Biochemist: The target is a GIY-YIG domain-containing protein from the Patescibacteria group.

Target sequence: MCRDHWFVYMLRCADGSLYTDVTDDVEGAIHDHNNGGGTAYTRTRQPVFLTYSEEYMNRRDAQRRAASIRRLKRAEKERLLVVANLSALEGPATA

Starting antibody Fv: VH: QVQLQESGPGLVKPSETLSLTCTVSGGSSTLGIILWTWIRQSPGKGLEWIGHINQHGRTAYNPSLKSRLTISIDTSKTQFSLKLSSVTAADTAIYYCVRLIVEFFEAIWGQGTMVTVSS VL: DIQMTQSPSSLSASVGDRVTITCQASQDVEIYVNWYQQKPGKAPKLLIYDASTLETGVPSRFSGSGSGTDFTFTISSLQPEDIATYFCQHLYRGRSAFGGGTKVEIK

Modelled complex:
């Protein structure tokens, strides 16, 4: 399978803040953030933990979504983490 | 103005499959996560969450119904659907479809459709 | 799974009275409890979300409070148009459940 999957992800940082970014490799990105390979923001707020992700078929859609999430109020981001995170629940989609 | 309308047979025989469709109209533009939701209300039992599906196809089902339940979405027709197999009189209820945008907590309800399970 | 126990199941009060309805979640749902009003023959209408946030256009006599497992809904001064059944709901970690409802009547 050709990998065209992009992810919008959110990290909980050590200071309690939320960080949003885009990647094609969520596990690799988390490793980098926790091992000095992150951004200026996350480097001073380690350790970080994945708390939310969304999958997209292309980078541009993921980037648009990430920008939208960054504009949300804190309470709206928190609700997204708690209410919309269906990845812990089972059940395949049917078309 | 987004509108939701439930459709399907109002009478279903016991042991058969209840099948409903929610048709979404009125233009919808959002970057948020949408939970396309089914809720029912029986006489005397109040409101019961059946389950939901998001726009990426991920589902969550009420555990009491999960073994008999399928919720699906057809984005090409702007519809989502409910199938509940092996129905009994206990499944007689008004069935509502609901669109919930999670971030901004916007909920739009259909009118509801009565489904009776009877021979 | 997380159950919502709502009380009382019904109540009667006079116009102007303070009305209080409670819901208890079987597990911690943080603030993620909503309150709905339903009039006969109509779909439920959202009044309050996130325990205490009033939906746009809802009169200020309606309020909600609580977190964790214990939640309270209050009508500060009951009006004739508030005759309805009221429901609590959690929407928490991808799942949901409703309370049994409270029918509110005028004496």
């Amino acid at each position: 399978m050709c990998r065209d999957h992009w992810f919008v992800y959110m990290l909980r940082c050590a200071d309690g803040s939320l960080y949003t970014d885009v990647t094609d490799d969520v596990e690799g990105a988390i490793h980098d953030h926790n091992n000095g390979g992150g951004t200026a923001y996350t480097r001073t707020r380690q350790p970080v933990f994945l708390t939310y992700s969304e999958e997209y078929m292309n980078r541009r859609d993921a980037q648009r979504r990430a920008a939208s999430i960054r504009r949300l109020k804190r309470a709206e981001k928190e609700r997204l983490l708690v209410v919309a995170n269906l990845s812990a629940l089972e059940g395949p989609a049917t078309a | 103005q987004v509108q939701l309308q439930e459709s399907g047979p109002g009478l279903v025989k016991p042991s058969e499959t209840l099948s409903l469709t929610c048709t979404v109209s009125g233009g919808s533009s959002t970057l948020g996560i949408i939970l396309w939701t089914w809720i029912r209300q029986s006489p005397g039992k109040g409101l019961e969450w059946i389950g939901h599906i998001n726009q990426h196809g991920r589902t969550a089902y009420n555990p009491s119904l999960k073994s008999r339940l399928t919720i699906s979405i057809d984005t090409s027709k702007t519809q989502f659907s409910l199938k509940l197999s092996s129905v009994t009189a206990a499944d007689t209820a008004i069935y509502y479809c609901v669109r919930l945008i999670v971030e901004f907590f916007e909920a739009i309800w259909g009118q509801g459709t009565m489904v009776t399970v009877s021979s | 799974d997380i159950q919502m126990t709502q009380s009382p199941s019904s109540l009667s009060a006079s116009v102007g009275d303070r009305v209080t309805i409670t819901c208890q979640a079987s597990q911690d749902v943080e603030i993620y409890v909503n309150w709905y009003q339903q009039k006969p023959g109509k779909a439920p209408k959202l009044l309050i979300y996130d325990a205490s946030t009033l939906e746009t256009g809802v009169p200020s006599r309606f309020s909600g409070s609580g977190s964790g497992t214990d939640f309270t809904f209050t009508i500060s001064s009951l009006q004739p148009e508030d005759i309805a059944t009221y429901f609590c709901q959690h929407l928490y970690r991808g799942r949901s459940a409703f309370g049994g409802g409270t029918k509110v009547e005028i004496k």

Structural biologist: Every structure and binding outcome here is a prediction from a modelled interface, not a measurement.

Biochemist: With each chain numbered sequentially, H: and L: marking the antibody's heavy and light chains, and target residues unprefixed, what does the first trial, H:p.Ile33Leu, do?

Structural biologist: It is predicted to boost binding. In CDR-H1, H:Leu33 keeps isoleucine's contacts with Leu80 and Ala84 but leaves Glu54. Branching farther from the backbone may suit this nonpolar patch. Elsewhere, H:Val102 reaches Leu80 and L:Arg93 gains a backbone hydrogen bond to Asn85, while contacts with Leu86, Leu89 and Glu90 disappear. This becomes the template.

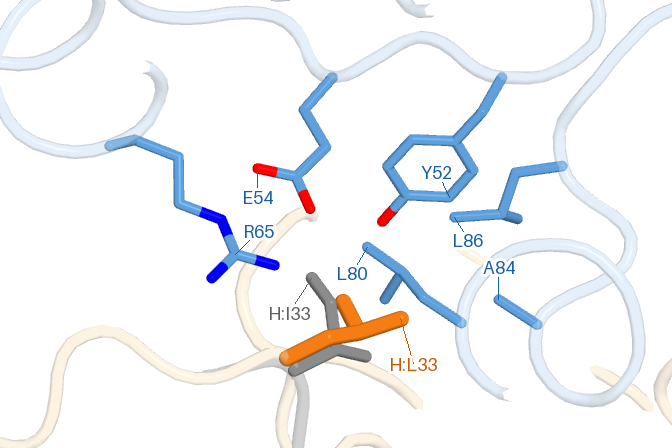
H:p.Ile33Leu near Glu54, Leu80 and Ala84, with the old side chain gray, the new one orange and target residues blue. Throughout, dashed lines are the polar contacts of just the one model drawn; a bond that most other predictions lack is treated as absent in the text.

Biochemist: What about L:p.Tyr32Leu in CDR-L1?

Structural biologist: Predicted affinity falls sharply. Tyrosine lies against Arg79 and Val82, whereas leucine touches Val82 and Val83. L:Tyr49 also loses Arg79, and the bond to Asn85 goes. An aromatic ring probably fits beside the arginine better than a shorter aliphatic group does. We keep the template.

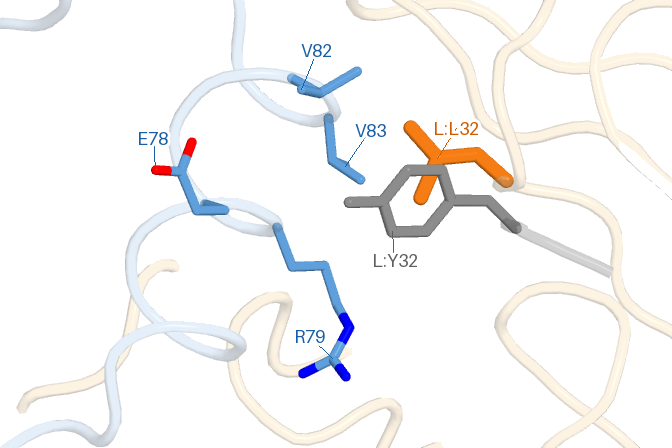
L:p.Tyr32Leu with Arg79, Val82 and Val83.

Biochemist: And L:p.Gly94Tyr in CDR-L3?

Structural biologist: Predicted binding is essentially unchanged. The backbone hydrogen bond with Val83 survives and the ring adds contact with Ala84, but L:Arg93 loses its bond to Asn85. Gain and loss may cancel, and the swap is not adopted.

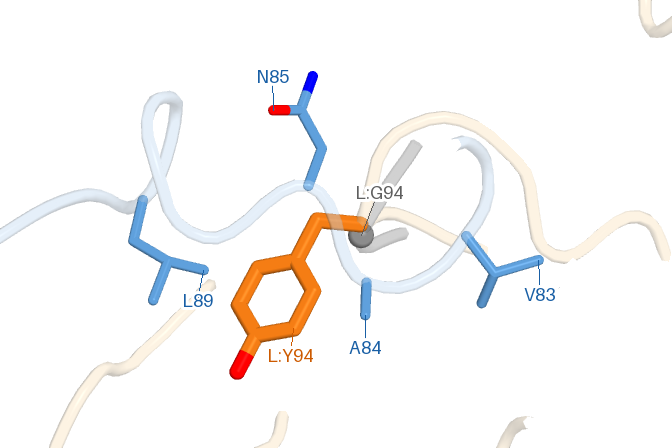
L:p.Gly94Tyr with Val83, Ala84 and Asn85.

Biochemist: How does CDR-H3 take H:p.Val102Tyr/H:p.Glu103Ser?

Structural biologist: The pair is expected to reduce affinity greatly, and the complex cannot be modelled reliably. In the template, H:Val102 nestles against Arg79, Leu80 and Val83, while H:Glu103 forms a salt bridge with Arg65 and a backbone hydrogen bond to Arg79. Tyrosine may be too bulky, and serine lacks the charge for that bridge. Neither is kept.

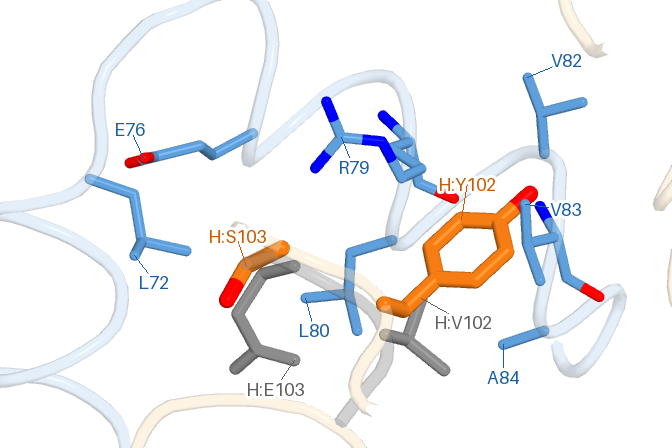
H:p.Val102Tyr/H:p.Glu103Ser laid onto the earlier pose, with Leu72, Arg79, Leu80 and Val83.

Biochemist: What happens with H:p.Val102Gln/H:p.Phe104Trp?

Structural biologist: Predicted binding is much weaker, again without a dependable pose. Glutamine brings a polar amide to valine's largely nonpolar site, and tryptophan enlarges the ring that rests on Leu72 and Glu76. Either could spoil the fit, so the template stands.

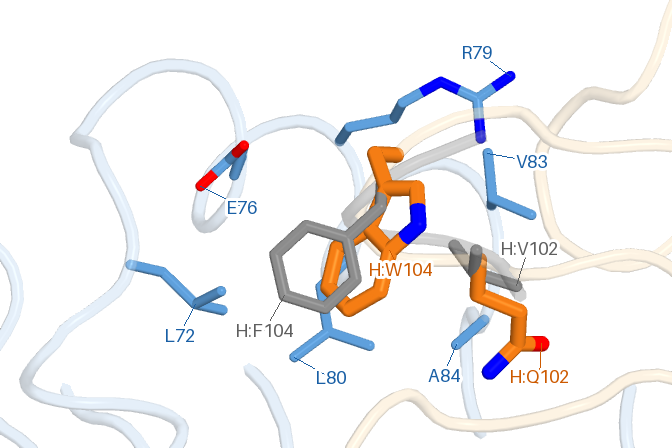
H:p.Val102Gln/H:p.Phe104Trp with Leu72, Glu76, Arg79 and Leu80.

Biochemist: Next is H:p.His56Phe/L:p.Arg95Ser.

Structural biologist: Predicted affinity rises. In CDR-H2, histidine contacts Tyr56, and phenylalanine covers both Tyr56 and Glu54, perhaps because a larger, less polar ring sits well on this strand. Neither L:Arg95 nor its replacement holds a steady target contact, and L:Gly94 loses its bond with Val83. The contacts point toward the phenylalanine, but the trial cannot divide the credit. Both swaps enter the template.

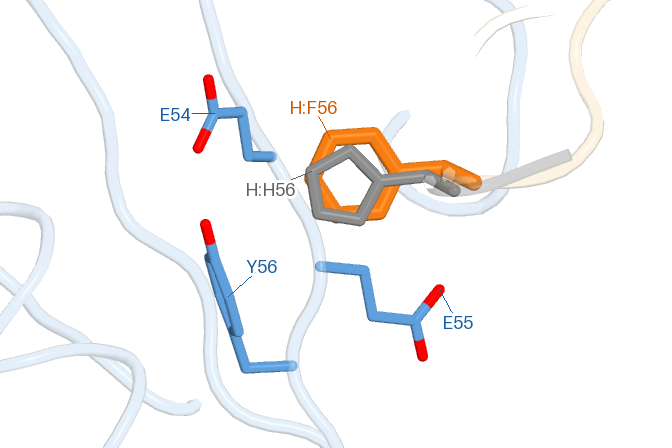
H:p.His56Phe with Glu54, Glu55 and Tyr56.

Biochemist: What comes of H:p.Arg58Lys/L:p.Asp50Tyr?

Structural biologist: Together they are predicted to diminish binding severely. H:Arg58 only grazes the target around Glu90, as does lysine. In CDR-L2, however, L:Asp50 has a salt bridge with Arg79, which tyrosine replaces with packing against Arg79 and Val83. The pose shifts, H:Leu31 leaves Arg64 and Ser68, and H:Val102 loses its backbone bond to Arg79. I suspect the missing charge pair. The template stays.

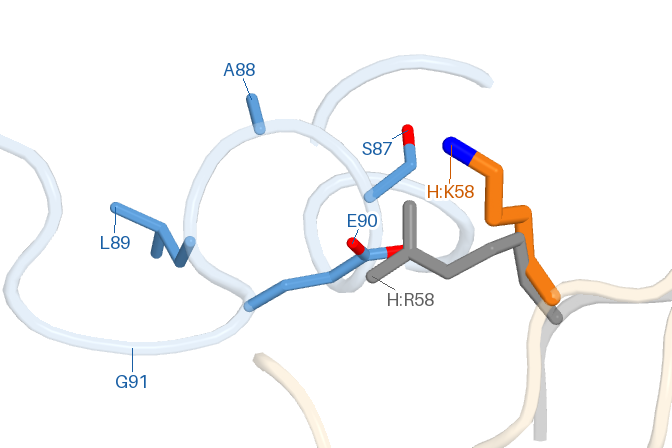
H:p.Arg58Lys with Ser87, Leu89, Glu90 and Gly91.

Biochemist: And H:p.Gly32Lys/L:p.Leu91Asn?

Structural biologist: Predicted binding is weaker. H:Gly32 just brushes Arg65, while lysine makes a hydrogen bond to Ser68. L:Asn91 still touches Val83, but an amide is a poorer partner for valine than leucine is. That mismatch, or a positive charge near Arg65, may outweigh the new bond. Both are dropped.

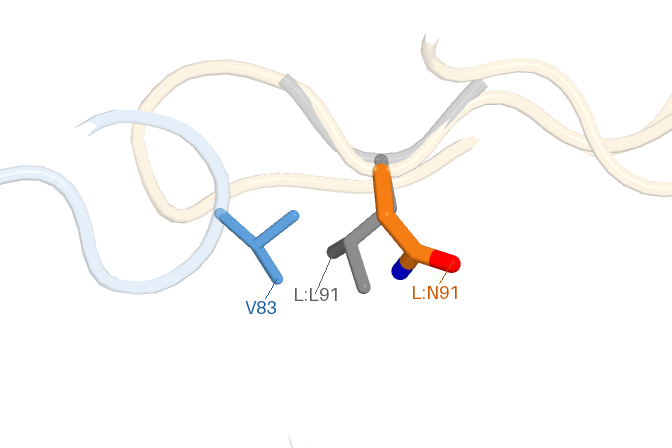
L:p.Leu91Asn beside Val83.

Biochemist: How does H:p.Phe56Asn/H:p.Arg58Ser fare?

Structural biologist: It is expected to reduce affinity. Asparagine merely skims Glu54 and Glu55, giving up the ring's packing against Glu54 and Tyr56. Serine loses arginine's already faint contacts, and H:Leu31 leaves Ser68. This fits a preference for a ring at H:56, though both swaps could contribute. Neither carries forward.

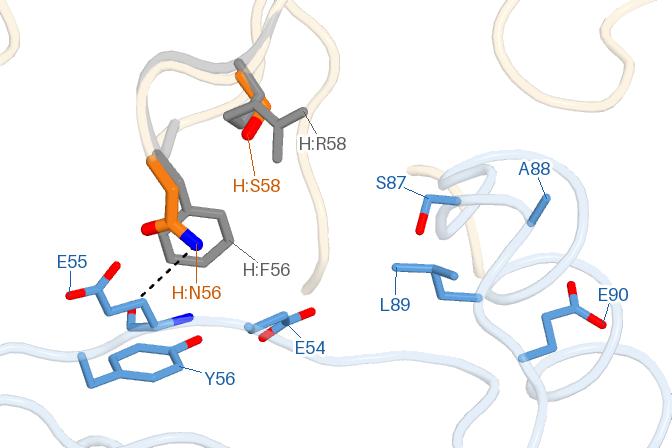
H:p.Phe56Asn/H:p.Arg58Ser with Glu54, Tyr56, Leu89 and Glu90.

Biochemist: What about H:p.Val102Trp/L:p.Gly94His?

Structural biologist: Predicted affinity drops steeply, despite new contacts. Tryptophan adds Leu80 to valine's partners, Arg79 and Val83, and hydrogen bonds to the Arg79 backbone. Histidine engages Asn85, which glycine hardly reaches. But H:Leu33 moves from Ala84 to Val83, L:Tyr32 loses Arg79 and L:Leu91 loses Val83. The bulky indole may displace its neighbours, so more contact at one residue need not help the whole. We retain the template.

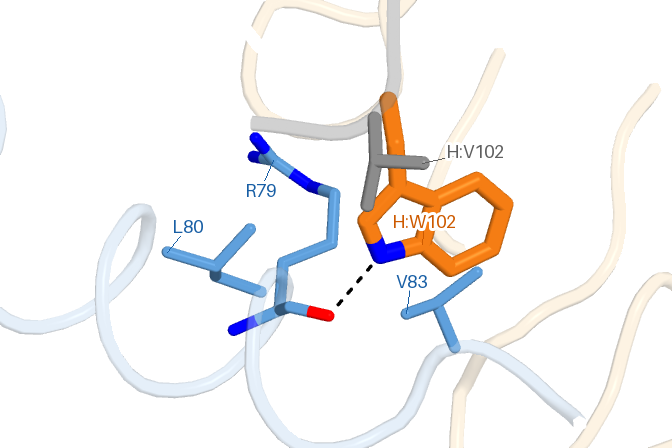
H:p.Val102Trp with Arg79, Leu80 and Val83.

Biochemist: Then L:p.Asp50Met/L:p.Leu91Glu?

Structural biologist: These are predicted to diminish binding greatly. Methionine touches Arg79 without a salt bridge, while L:Glu91 takes over that bridge and abandons Val83. H:Glu103 loses Leu80 and its backbone bond to Arg79, and H:Leu31 loses Arg64. New heavy-chain contacts with Leu89 and Glu90 do not compensate. The placement of the acid seems to matter, particularly if it costs a hydrophobic contact. The template is unchanged.

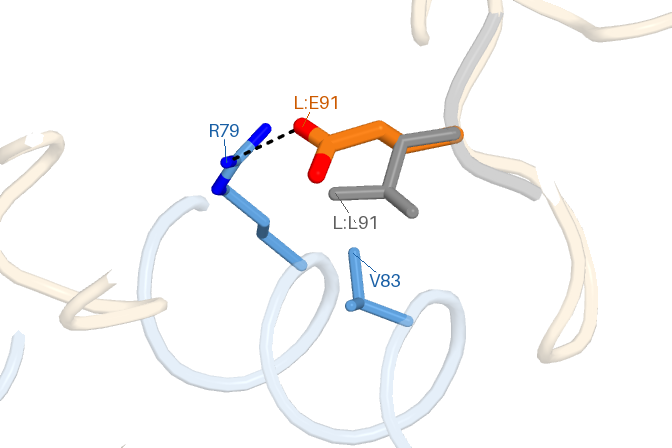
L:p.Leu91Glu with Arg79 and Val83.

Biochemist: What does H:p.Asn54Asp/H:p.Phe105Leu do?

Structural biologist: It is expected to enhance affinity. H:54 has no steady target contact with either side chain, and H:Leu105 lies against Arg79 as phenylalanine does, so the direct contacts don't explain the gain. Elsewhere, H:Arg58 gains a hydrogen bond to the Ser53 backbone and L:Gly94 regains its bond with Val83, while H:Val102 loses its bond to Arg79. The loops may settle more favorably. The pair gives us a new template.

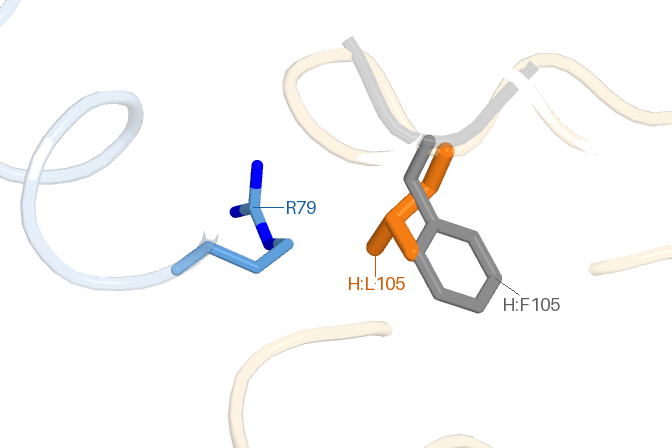
H:p.Phe105Leu beside Arg79.

Biochemist: And H:p.Leu31Asp/L:p.Arg93Glu?

Structural biologist: Predicted affinity holds about level. Aspartate contacts Ser68 just as leucine does. L:Glu93 preserves the backbone hydrogen bond with Val82 and adds packing and a backbone bond to Asn85. A main-chain bond can survive a charge reversal, which may explain the tolerance at L:93. Neither swap is taken up.

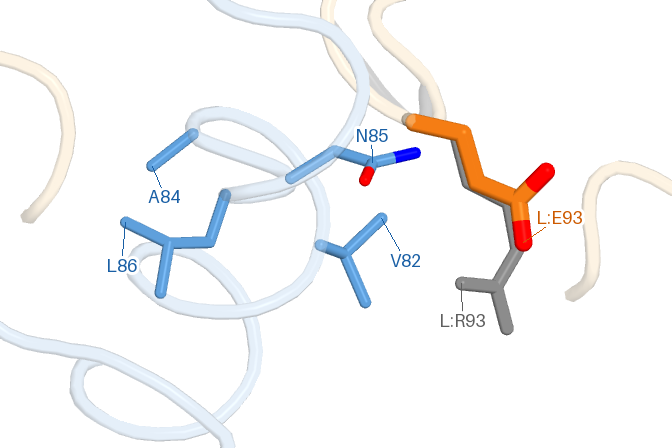
L:p.Arg93Glu with Val82 and Asn85.

Biochemist: H:p.Leu33Ile/H:p.Leu105Phe restores two starting residues. What follows?

Structural biologist: Predicted affinity falls. Isoleucine keeps Leu80 and Ala84 but misses Tyr52, which H:Leu33 reaches in this template. Either residue at H:105 contacts Arg79. Backbone bonds to Arg65 and Arg79 return, while that from L:Gly94 to Val83 goes. This agrees with the first trial's preference for leucine at H:33, without isolating the effect of H:105. Both leucines stay.

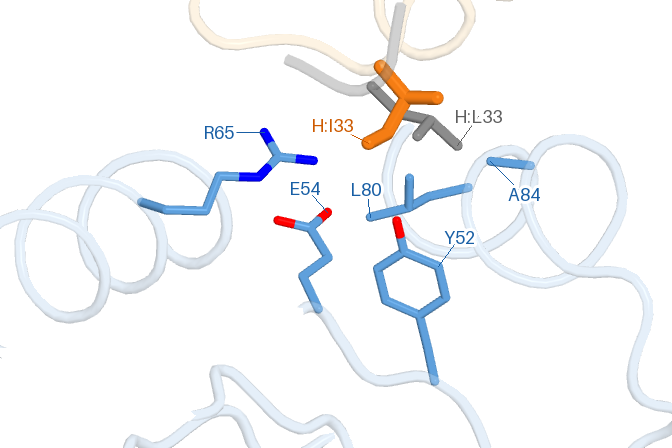
H:p.Leu33Ile with Tyr52, Leu80 and Ala84.

Biochemist: What about H:p.Leu35Pro alone?

Structural biologist: Predicted binding is far weaker, and no trustworthy pose emerges. H:Leu35 makes only glancing contact with Val83, so lost packing is an unlikely explanation. Proline restricts the backbone and removes an amide hydrogen, which may distort the end of CDR-H1. We keep leucine.

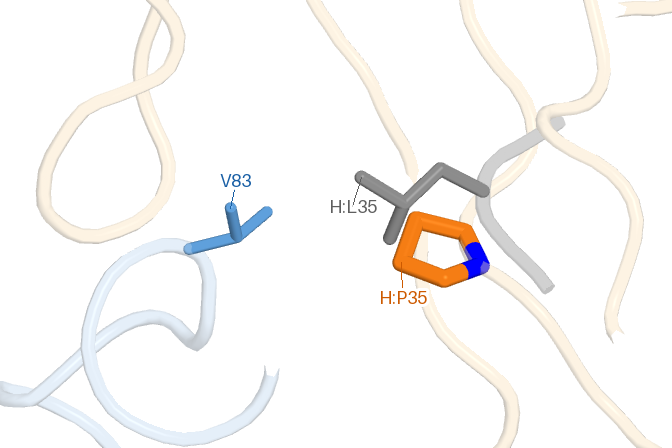
H:p.Leu35Pro laid onto the earlier pose, beside Val83.

Biochemist: And H:p.Phe56Glu/H:p.Glu103Asn?

Structural biologist: They are expected to reduce affinity drastically, leaving the binding position uncertain. An acid replaces the ring beside Tyr56 and the acidic Glu54, inviting repulsion. Asparagine cannot reproduce the salt bridge from H:Glu103 to Arg65, and may be too short to cover Leu72 and Leu80. Either could be responsible, and the template stands.

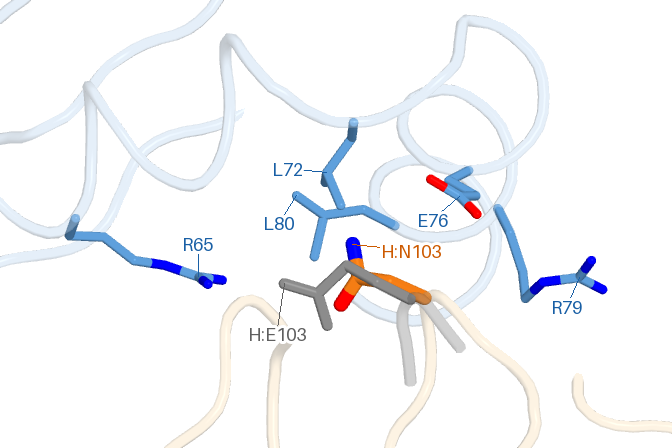
H:p.Glu103Asn with Arg65, Leu72, Arg79 and Leu80.

Biochemist: How about H:p.Thr59Ile/L:p.Arg93Thr?

Structural biologist: Predicted binding stays about the same. Neither residue at H:59 engages the target steadily. L:Thr93 keeps the backbone bond with Val82 and adds one to Asn85, while H:Leu33 loses Tyr52. Again the side chain at L:93 seems to matter little. These swaps are left out.

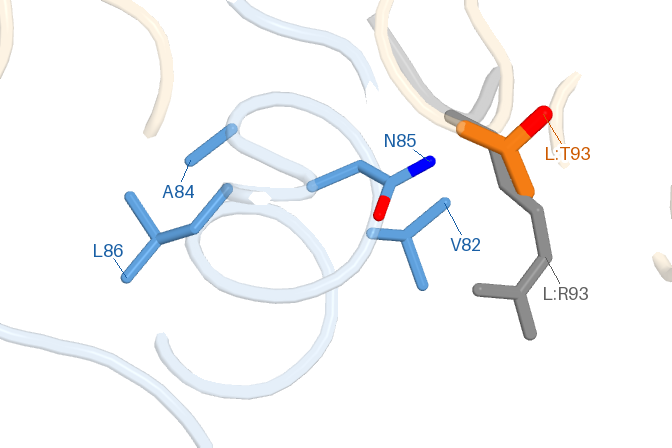
L:p.Arg93Thr with Val82 and Asn85.

Biochemist: Which design is best overall?

Structural biologist: The template carrying H:p.Ile33Leu/H:p.Asn54Asp/H:p.His56Phe/H:p.Phe105Leu/L:p.Arg95Ser. Its predicted binding is much stronger than the starting design's, and its interface is modelled with confidence.

Final Fv: VH: QVQLQESGPGLVKPSETLSLTCTVSGGSSTLGLILWTWIRQSPGKGLEWIGHIDQFGRTAYNPSLKSRLTISIDTSKTQFSLKLSSVTAADTAIYYCVRLIVEFLEAIWGQGTMVTVSS VL: DIQMTQSPSSLSASVGDRVTITCQASQDVEIYVNWYQQKPGKAPKLLIYDASTLETGVPSRFSGSGSGTDFTFTISSLQPEDIATYFCQHLYRGSSAFGGGTKVEIK

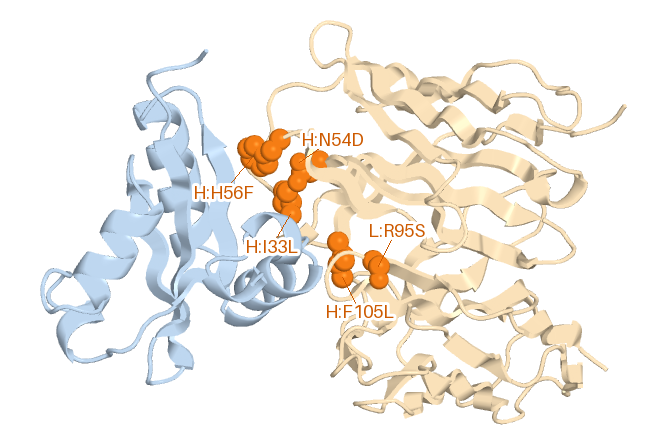
The final complex, with the target pale blue, the binder pale orange and side chains that differ from the start as orange spheres.

Biochemist: So what does this target want from a binder?

Structural biologist: The predictions favor a close fit around the helix bearing Arg79, Leu80, Val82 and Val83. That means modest aliphatic side chains at H:Leu33, H:Val102 and L:Leu91, with H:Leu105 against Arg79 and aromatic rings at L:Tyr32 and L:Tyr92 against Val82. Acids belong at L:Asp50, facing Arg79, and H:Glu103, facing Arg65. Beside these, H:Phe104 covers Leu72 and Glu76, H:Phe56 covers Glu54 and Tyr56, and H:Arg58 hydrogen bonds to Tyr52 and Ser53. L:93 and L:94 bond through their backbones and allow some side-chain variety.

The predictions disfavor bulky or polar replacements for H:Val102, removal of either acid, polar residues at L:91 or H:56, leucine at L:32 and proline at H:35. Only the last two warnings rest on single swaps; the others come from pairs and are less certain.